The starting design was a 74-residue minibinder modelled against a KTSC domain-containing protein from Weeksellaceae, with its second strand paired to a target strand and its helix lying alongside. All structures and binding outcomes described here were computed, not measured.

Target sequence: MLNAQEIKLNDFKLIAYDIEAKNVSILSYSTLDKNGKLNVYLKRHKDTVFYSYQLTNEEVEKVNQLSFGKLQDFVVRKKLDKSTYYAGNRNYINFKVKNNNEKLCFIPPFMSSSFNDIIDLLKEKVYKQDDSARISEFEINFDQIKNDIQKQNEIDNYLPEKSLPPIRK

Starting binder sequence: SKLIRIIERIEIELSDDEEVTEEEEELFEELYRAIREISREHPGVSAVIKLDEENKKIIINLNYLVFEDDLEEQ

Predicted starting complex, target first:
Amino acid sequence: MLNAQEIKLNDFKLIAYDIEAKNVSILSYSTLDKNGKLNVYLKRHKDTVFYSYQLTNEEVEKVNQLSFGKLQDFVVRKKLDKSTYYAGNRNYINFKVKNNNEKLCFIPPFMSSSFNDIIDLLKEKVYKQDDSARISEFEINFDQIKNDIQKQNEIDNYLPEKSLPPIRK
Amino acid sequence: SKLIRIIERIEIELSDDEEVTEEEEELFEELYRAIREISREHPGVSAVIKLDEENKKIIINLNYLVFEDDLEEQ
């Protein structure tokens, strides 16, 4: 008898964040267990909410494609074109595969289409805000995760500044 | 209901002037700020926005999520 697919990524985290100077603000926090259960923290304008979703076998197979290489192999650019700016949040991904601990701060314009398709699958669930999937809060060590992001943000130092473009050049 | 990703390309024509005007720079900045504000409350919204002085355009590649049912009823 065939069993359900397992997630091959251990200790998986996907986090949307904003950063101003060195201050990290967590906007969403997602974990994915080996059974394909995605637990989500979402910071909204006036409150915070928690959700839990079960990935299908097909969705698990897609997410497992992240284990096929190093995260850096999915980075296809580190620079925007002249007079081009990114308006959106930054993302942090972290997981272990075999003996490797993979970490990356990224924005979608810098990533391959195959990577973005996988991340979009997860982000669809993060932003779905399905009331029937709502759960009670779970523990998040915000101080540790903010520190981890600050460190990785210094390694992935090519991400565009958040600052507004100047009115006059 | 199913959530789908929309990608839109928006082009805004600028004047024929040799240089981008102050009003056009202010428009660009306002568009950037507006998208940033929306993305804070709707994290599935983002954009890559360009001030293309050579072609006299502001180019916005906008990404956002909508429920399929909402799209069909429009």
């Amino acid at each position: 008898m065939l069993n359900a697919q397992e997630i091959k990524l251990n200790d998986f985290k996907l986090i949307a964040y904003d950063i101003e100077a060195k201050n990290v603000s967590i906007l969403s926090y997602s974990t994915l267990d080996k059974n394909g259960k995605l637990n989500v923290y979402l910071k909204r304008h006036k409150d915070t909410v928690f959700y839990s979703y079960q990935l299908t076998n097909e969705e698990v197979e897609k997410v497992n494609q992240l284990s096929f290489g190093k995260l850096q192999d999915f980075v296809v650019r580190k620079k925007l074109d002249k007079s081009t700016y990114y308006a959106g949040n930054r993302n942090y991904i972290n997981f272990k595969v075999k003996n490797n601990n993979e970490k990356l701060c990224f924005i979608p314009p810098f990533m391959s289409s195959s990577f973005n398709d996988i991340i979009d699958l997860l982000k669809e669930k993060v932003y779905k805000q399905d009331d029937s999937a709502r759960i009670s809060e779970f523990e998040i060590n915000f101080d540790q995760i903010k520190n981890d992001i600050q460190k990785q943000n210094e390694i992935d130092n090519y991400l565009p500044e958040k600052s507004l473009p100047p009115i006059r050049k | 209901s199913k959530l789908i990703r929309i990608i839109e390309r928006i082009e805004i024509e600028l004047s024929d002037d040799e240089e981008v005007t102050e009003e056009e720079e202010e428009l660009f900045e306002e568009l950037y700020r507006a998208i940033r504000e929306i993305s804070r409350e709707h994290p599935g919204v983002s954009a890559v926005i360009k001030l293309d002085e050579e072609n006299k355009k502001i180019i916005i590649n906008l990404n956002y999520l909508v429920f399929e049912d909402d799209l069909e009823e429009q």

Binder Ala47, Ile49 and Leu51 formed backbone hydrogen bonds with target Ala87, Tyr85 and Ser83. The binder helix met the target loop around Lys162 to Ile167, while binder Leu3, Arg5 and Leu65 rested on the target helix around Asp120 to Lys128. Below, residues belong to the binder unless assigned to the target.

Trial 1 changed serine 1 to lysine and lysine 50 to tyrosine, and predicted affinity was lower. Position 1 still only grazed target Lys128. Tyr50 kept the contact with target Thr84 and added target Ser83, so these contacts did not explain the decline.

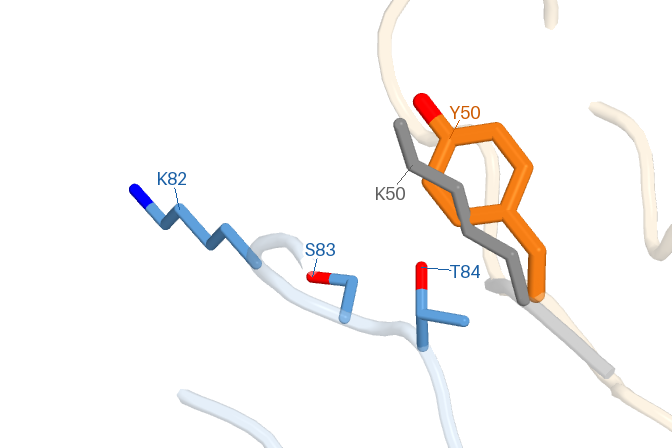
Lysine 50 to tyrosine beside target Lys82, Ser83 and Thr84, with the old side chain gray, the new orange and the target blue. The close-ups each come from a single predicted structure, whose polar contacts are dashed; only those that persist from model to model count as bonds in the text.

Trial 2 combined arginine 36 to histidine, arginine 40 to tyrosine and alanine 47 to valine. The modelled interface deteriorated sharply. Tyr40 and Val47 found packing partners, but His36 lost the arginine's salt bridge to target Asp18, the binder shifted, and Arg5 lost its bridge to target Asp120. The new packing probably could not offset those losses.

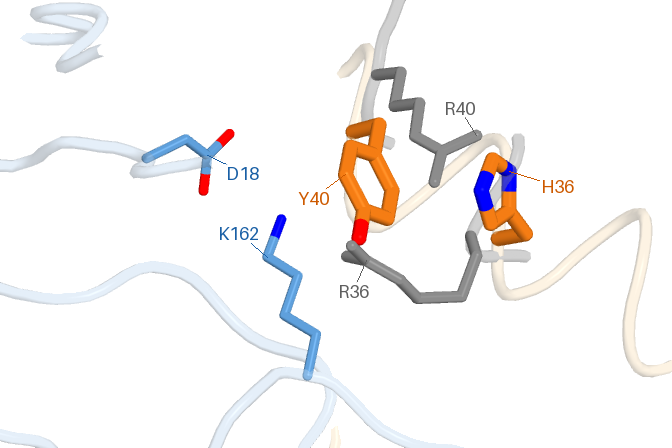
Arginine 36 to histidine and arginine 40 to tyrosine near target Asp18 and Lys162, with the old binder superimposed on the new pose.

Trial 3, leucine 3 to glycine with lysine 50 to tyrosine, gave a poorer predicted binder than the starting design. Gly3 made a backbone hydrogen bond to target Glu124, but had no side chain to replace the leucine's packing against target Glu124 and Lys128, a plausible cost.

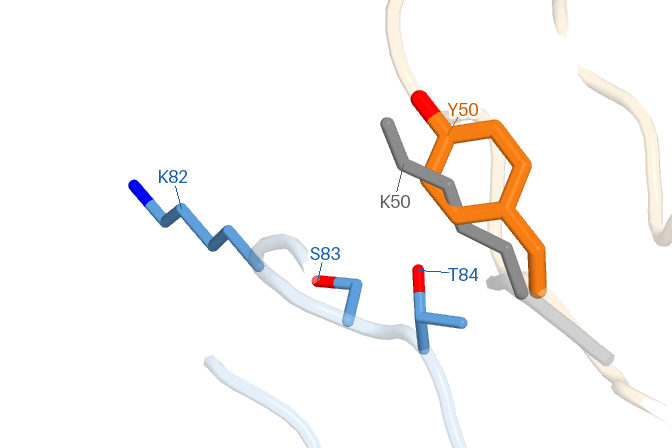
Lysine 50 to tyrosine beside target Lys82, Ser83 and Thr84.

In trial 4, glutamate 25 to tyrosine and glutamate 29 to arginine were together computed to be favorable, and this design became the current lead. Both glutamates had leaned on target Ile167. Tyr25 instead lay against target Pro166 and Arg168, and Arg29 against target Leu164 and Pro165, each hydrogen bonding to the backbone of its proline. Unlike glutamate, both side chains can donate hydrogen bonds to carbonyls, which may suit this loop.

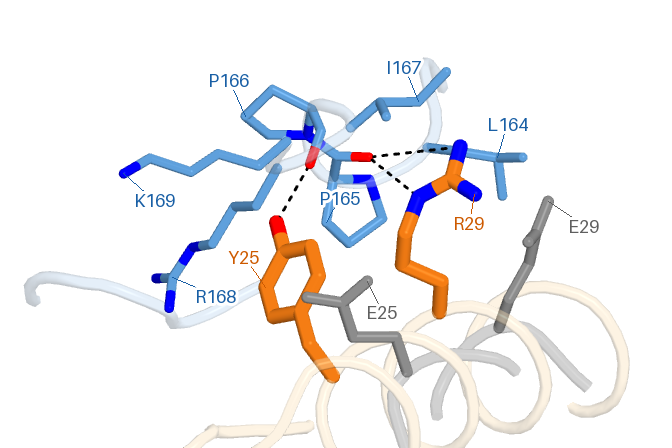
Glutamate 25 to tyrosine and glutamate 29 to arginine along target Leu164 to Lys169.

Trial 5 changed tyrosine 25 to aspartate and isoleucine 35 to leucine. Predicted affinity was about the same, and neither replacement was kept. Asp25 exchanged the contacts with target Pro166 for a salt bridge to target Arg168 and a hydrogen bond to its backbone, perhaps compensating for the missing ring. Leu35 scarcely reached target Ala87.

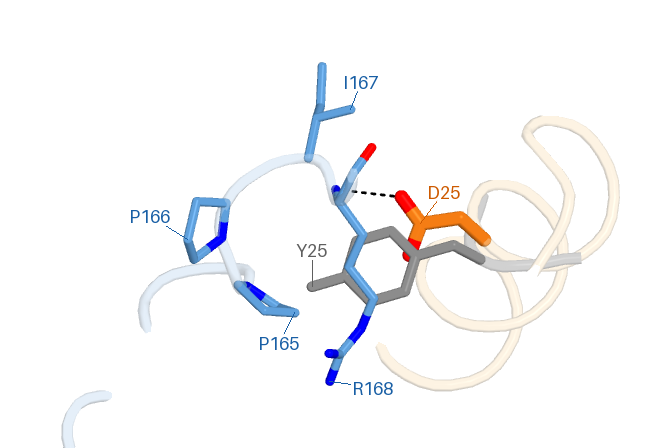
Tyrosine 25 to aspartate near target Pro166 and Arg168.

Trial 6 introduced tyrosine 25 to glutamate, tyrosine 32 to phenylalanine and lysine 50 to glutamate, producing a far poorer predicted binder. Both glutamates made only glancing contact, and Glu25 did not reproduce the aspartate's salt bridge. Phe32 preserved the ring's packing but, lacking a hydroxyl, lost the hydrogen bond to the target Tyr86 backbone. Any of these could have contributed.

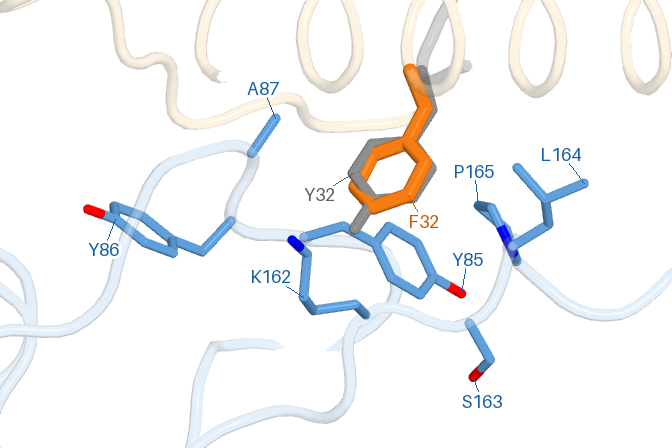
Tyrosine 32 to phenylalanine among target Tyr85, Tyr86, Ala87 and Leu164.

With serine 46 to asparagine, valine 48 to leucine and isoleucine 49 to valine in trial 7, the modelled interface improved, and all three entered the current lead. Where Val48 had touched target Pro109, the longer leucine also reached target Thr84 and Tyr86. Asn46 stayed against target Tyr86, and Val49 kept its backbone pairing with target Tyr85 but no longer packed there. Fuller packing at position 48 was a plausible cause, though it was not isolated.

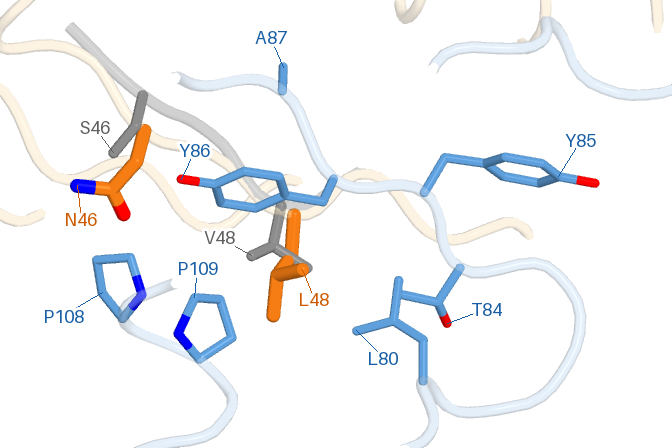
Valine 48 to leucine and serine 46 to asparagine near target Thr84, Tyr86 and Pro109.

Trial 8 changed alanine 47 to proline, leucine 65 to arginine and phenylalanine 67 to histidine, and was computed to be unfavorable. Pro47 retained the backbone bond to target Ala87. Arg65 traded packing on target Glu124 and Tyr127 for a salt bridge to target Asp120, and His67 let go of target Lys128. The charge pair may have been a poor substitute for nonpolar contact.

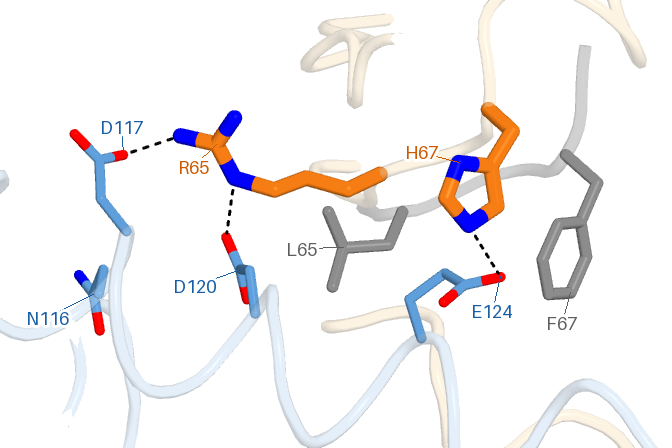
Leucine 65 to arginine and phenylalanine 67 to histidine near target Asp120 and Glu124, with the old binder superimposed on the new pose.

After arginine 5 to phenylalanine, glycine 44 to serine and leucine 51 to alanine in trial 9, predicted affinity was lower. Phe5 lay against target Asp120 and Lys123 but could not replace the salt bridges to target Asp120 and Glu124. Ser44 gained contact with target Tyr127 and Ala51 kept its strand pairing, leaving the lost charge a likely cause.

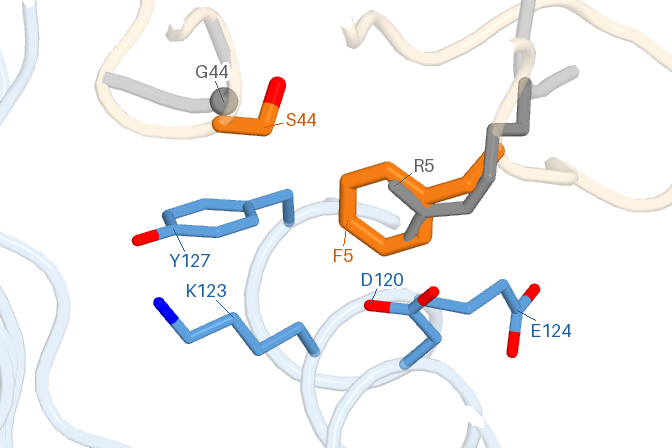
Arginine 5 to phenylalanine and glycine 44 to serine near target Asp120, Glu124 and Tyr127.

Trial 10 paired arginine 5 to histidine with asparagine 46 to valine, and the modelled interface deteriorated. Val46 still rested on target Tyr86. The shorter, mostly neutral His5 lost both salt bridges, again suggesting that this acidic patch favored a long, positive side chain.

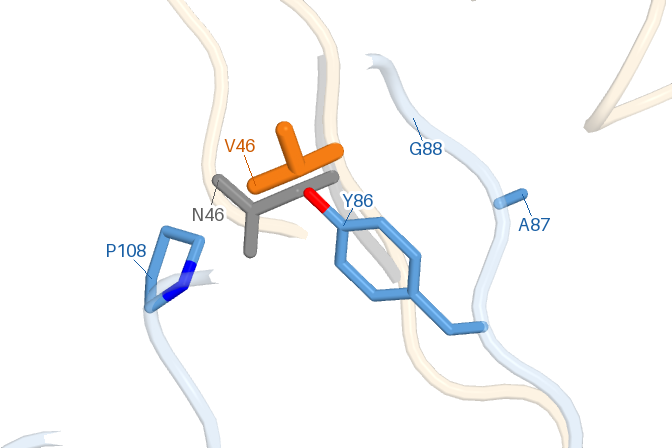
Asparagine 46 to valine beside target Tyr86 and Pro108.

Trial 11 made two reversions, arginine 29 to glutamate and valine 49 to isoleucine, and yielded a poorer predicted binder. Ile49 regained packing on target Tyr85, but Glu29 lost the hydrogen bond to target Pro165, and Tyr25 separated from target Pro166. Arg29 may therefore have helped hold the loop against its neighbor.

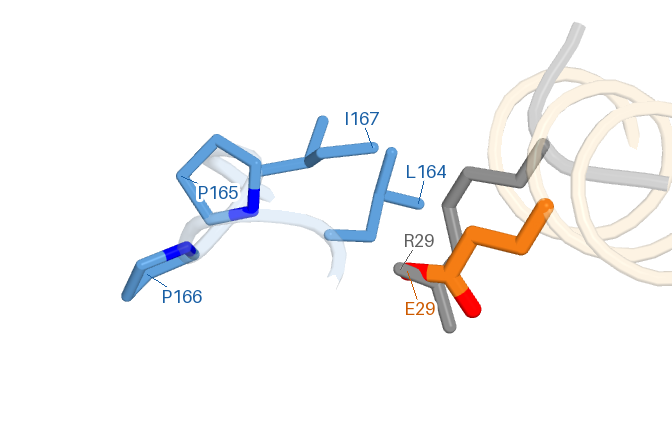
Arginine 29 to glutamate beside target Leu164 and Pro165.

In trial 12, leucine 3 to tyrosine with tyrosine 32 to phenylalanine was computed to be unfavorable. Tyr3 stayed on the target helix, touching its Lys128 in place of its Tyr127. Phe32 kept every packing partner but again lost the bond to the target Tyr86 backbone, consistent with a role for the hydroxyl.

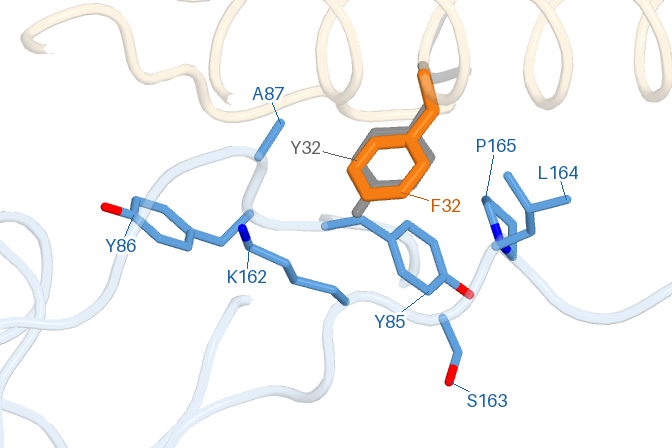
Tyrosine 32 to phenylalanine near target Tyr86, Leu164 and Pro165.

Trial 13 changed tyrosine 25 to isoleucine and arginine 29 to glutamine, lowering predicted affinity. Gln29 preserved the hydrogen bond to target Pro165, whereas Ile25 lost target Pro166 and only brushed target Arg168. Position 25 thus seemed the likelier source of the decline.

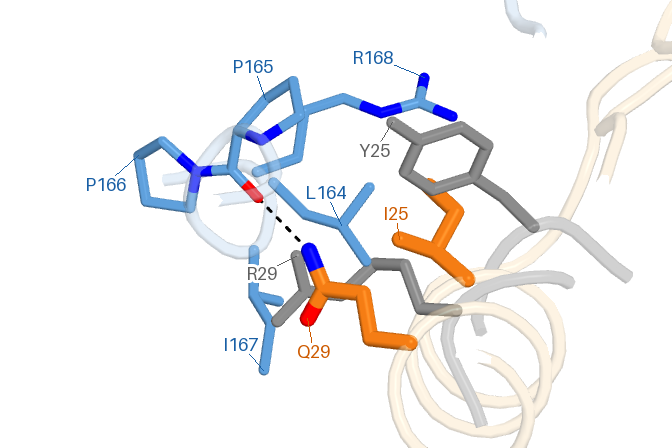
Tyrosine 25 to isoleucine and arginine 29 to glutamine along target Leu164 to Arg168.

Trial 14 combined tyrosine 25 to glutamate, tyrosine 32 to phenylalanine and arginine 36 to valine. The modelled interface deteriorated. All three new side chains packed against the target, but the hydrogen bonds to its backbone at Pro166, Tyr86 and Lys162 disappeared, suggesting that packing alone did not compensate.

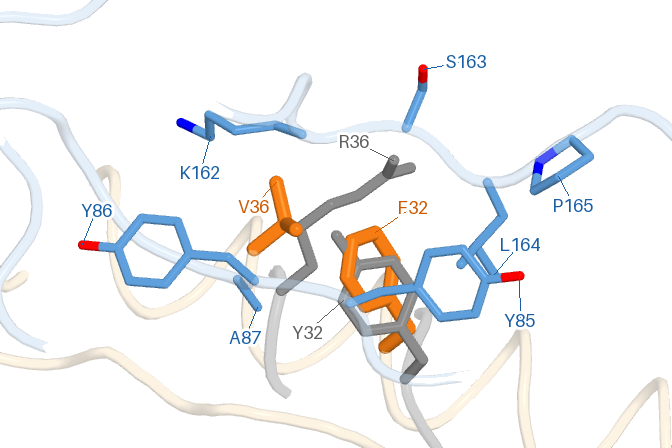
Tyrosine 32 to phenylalanine and arginine 36 to valine near target Tyr86, Ala87 and Lys162.

Trial 15, proline 43 to leucine with lysine 50 to asparagine, left predicted affinity essentially unchanged, and the current lead was retained. Asn50 added hydrogen bonds to target Lys82, Ser83 and Thr84. Leu43 reached target Leu42 but lost a backbone hydrogen bond to target Tyr127. Gains and losses may have cancelled.

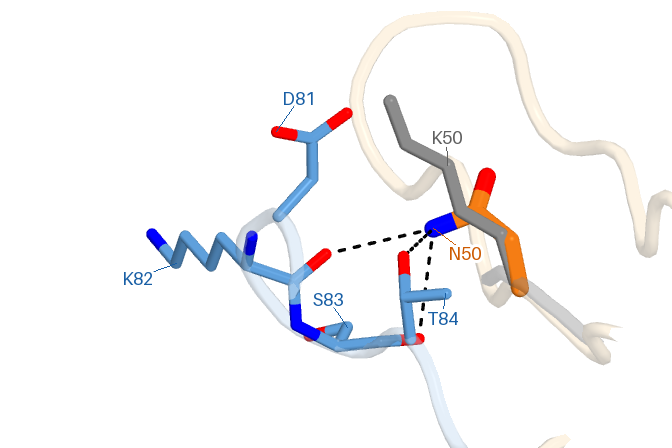
Lysine 50 to asparagine beside target Asp81 to Thr84.

Tyrosine 25 to isoleucine and asparagine 46 to serine, in trial 16, made a poorer predicted binder. Ser46 still touched target Tyr86, while Ile25 settled on target Ile167 and gave up the tyrosine's contacts with target Pro166 and Arg168. A purely nonpolar side chain again appeared ill suited to position 25.

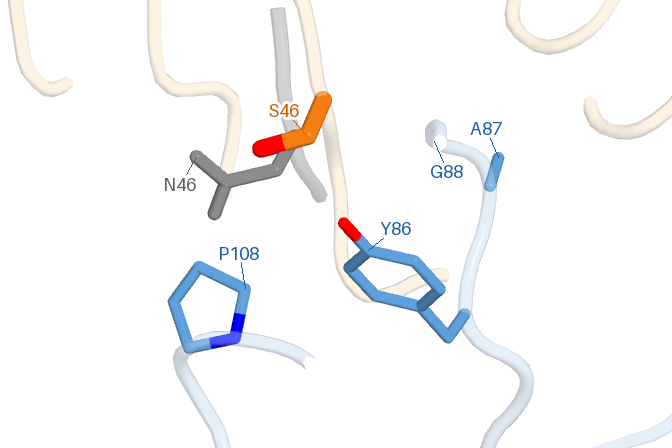
Asparagine 46 to serine beside target Tyr86 and Pro108.

Trial 17 changed arginine 5 to glutamate and glutamate 22 to alanine, and predicted affinity was lower. Position 22 had no persistent target contact in either form. Glu5 replaced the salt bridges with a negative charge near target Asp120, probably introducing repulsion.

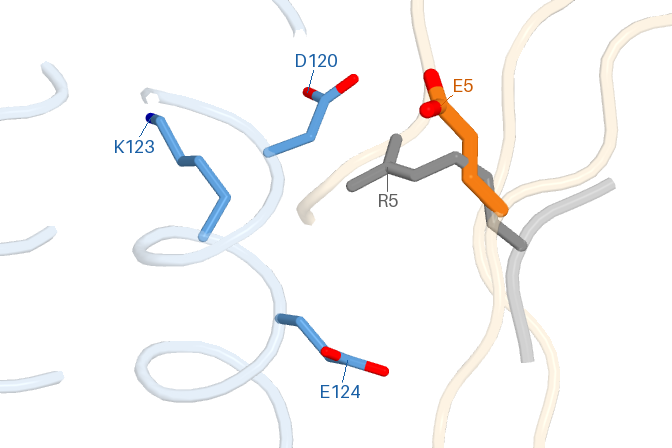
Arginine 5 to glutamate near target Asp120, Lys123 and Glu124.

The best design overall came from trial 7 and was a far better predicted binder than the start, with a confidently modelled interface. It carried Tyr25, Arg29, Asn46, Leu48 and Val49.

Final binder sequence: SKLIRIIERIEIELSDDEEVTEEEYELFRELYRAIREISREHPGVNALVKLDEENKKIIINLNYLVFEDDLEEQ

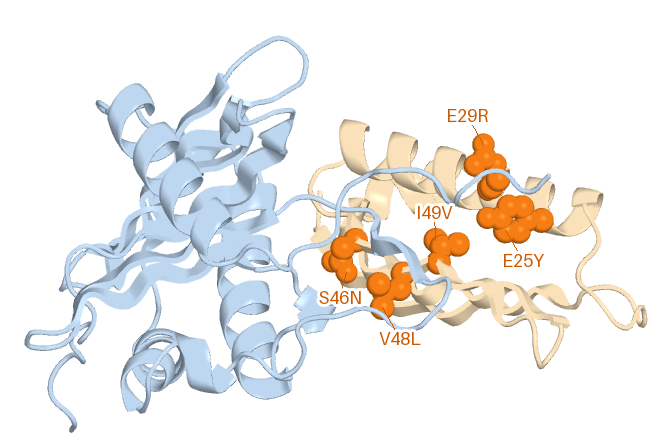
The final complex, with the target pale blue, the binder pale orange and side chains that differ from the start shown as orange spheres.

Because replacements were always made in groups, individual preferences remained inferences. The predictions favored backbone pairing through positions 47, 49 and 51, with leucine at 48 packing among target Thr84, Tyr86 and Pro109. On the binder helix they favored side chains able to hydrogen bond to the target backbone: tyrosine at 25 and 32, and arginine at 29 and 36. Aspartate paired with target Arg168 appeared tolerable at 25. Against the target helix they favored arginine at 5, facing target Asp120 and Glu124, and nonpolar side chains at 3, 65 and 67. They disfavored designs that removed the positive charge at 5, 29 or 36, dropped the hydroxyl at 32, or placed glutamate or isoleucine at 25, or tyrosine or glutamate at 50.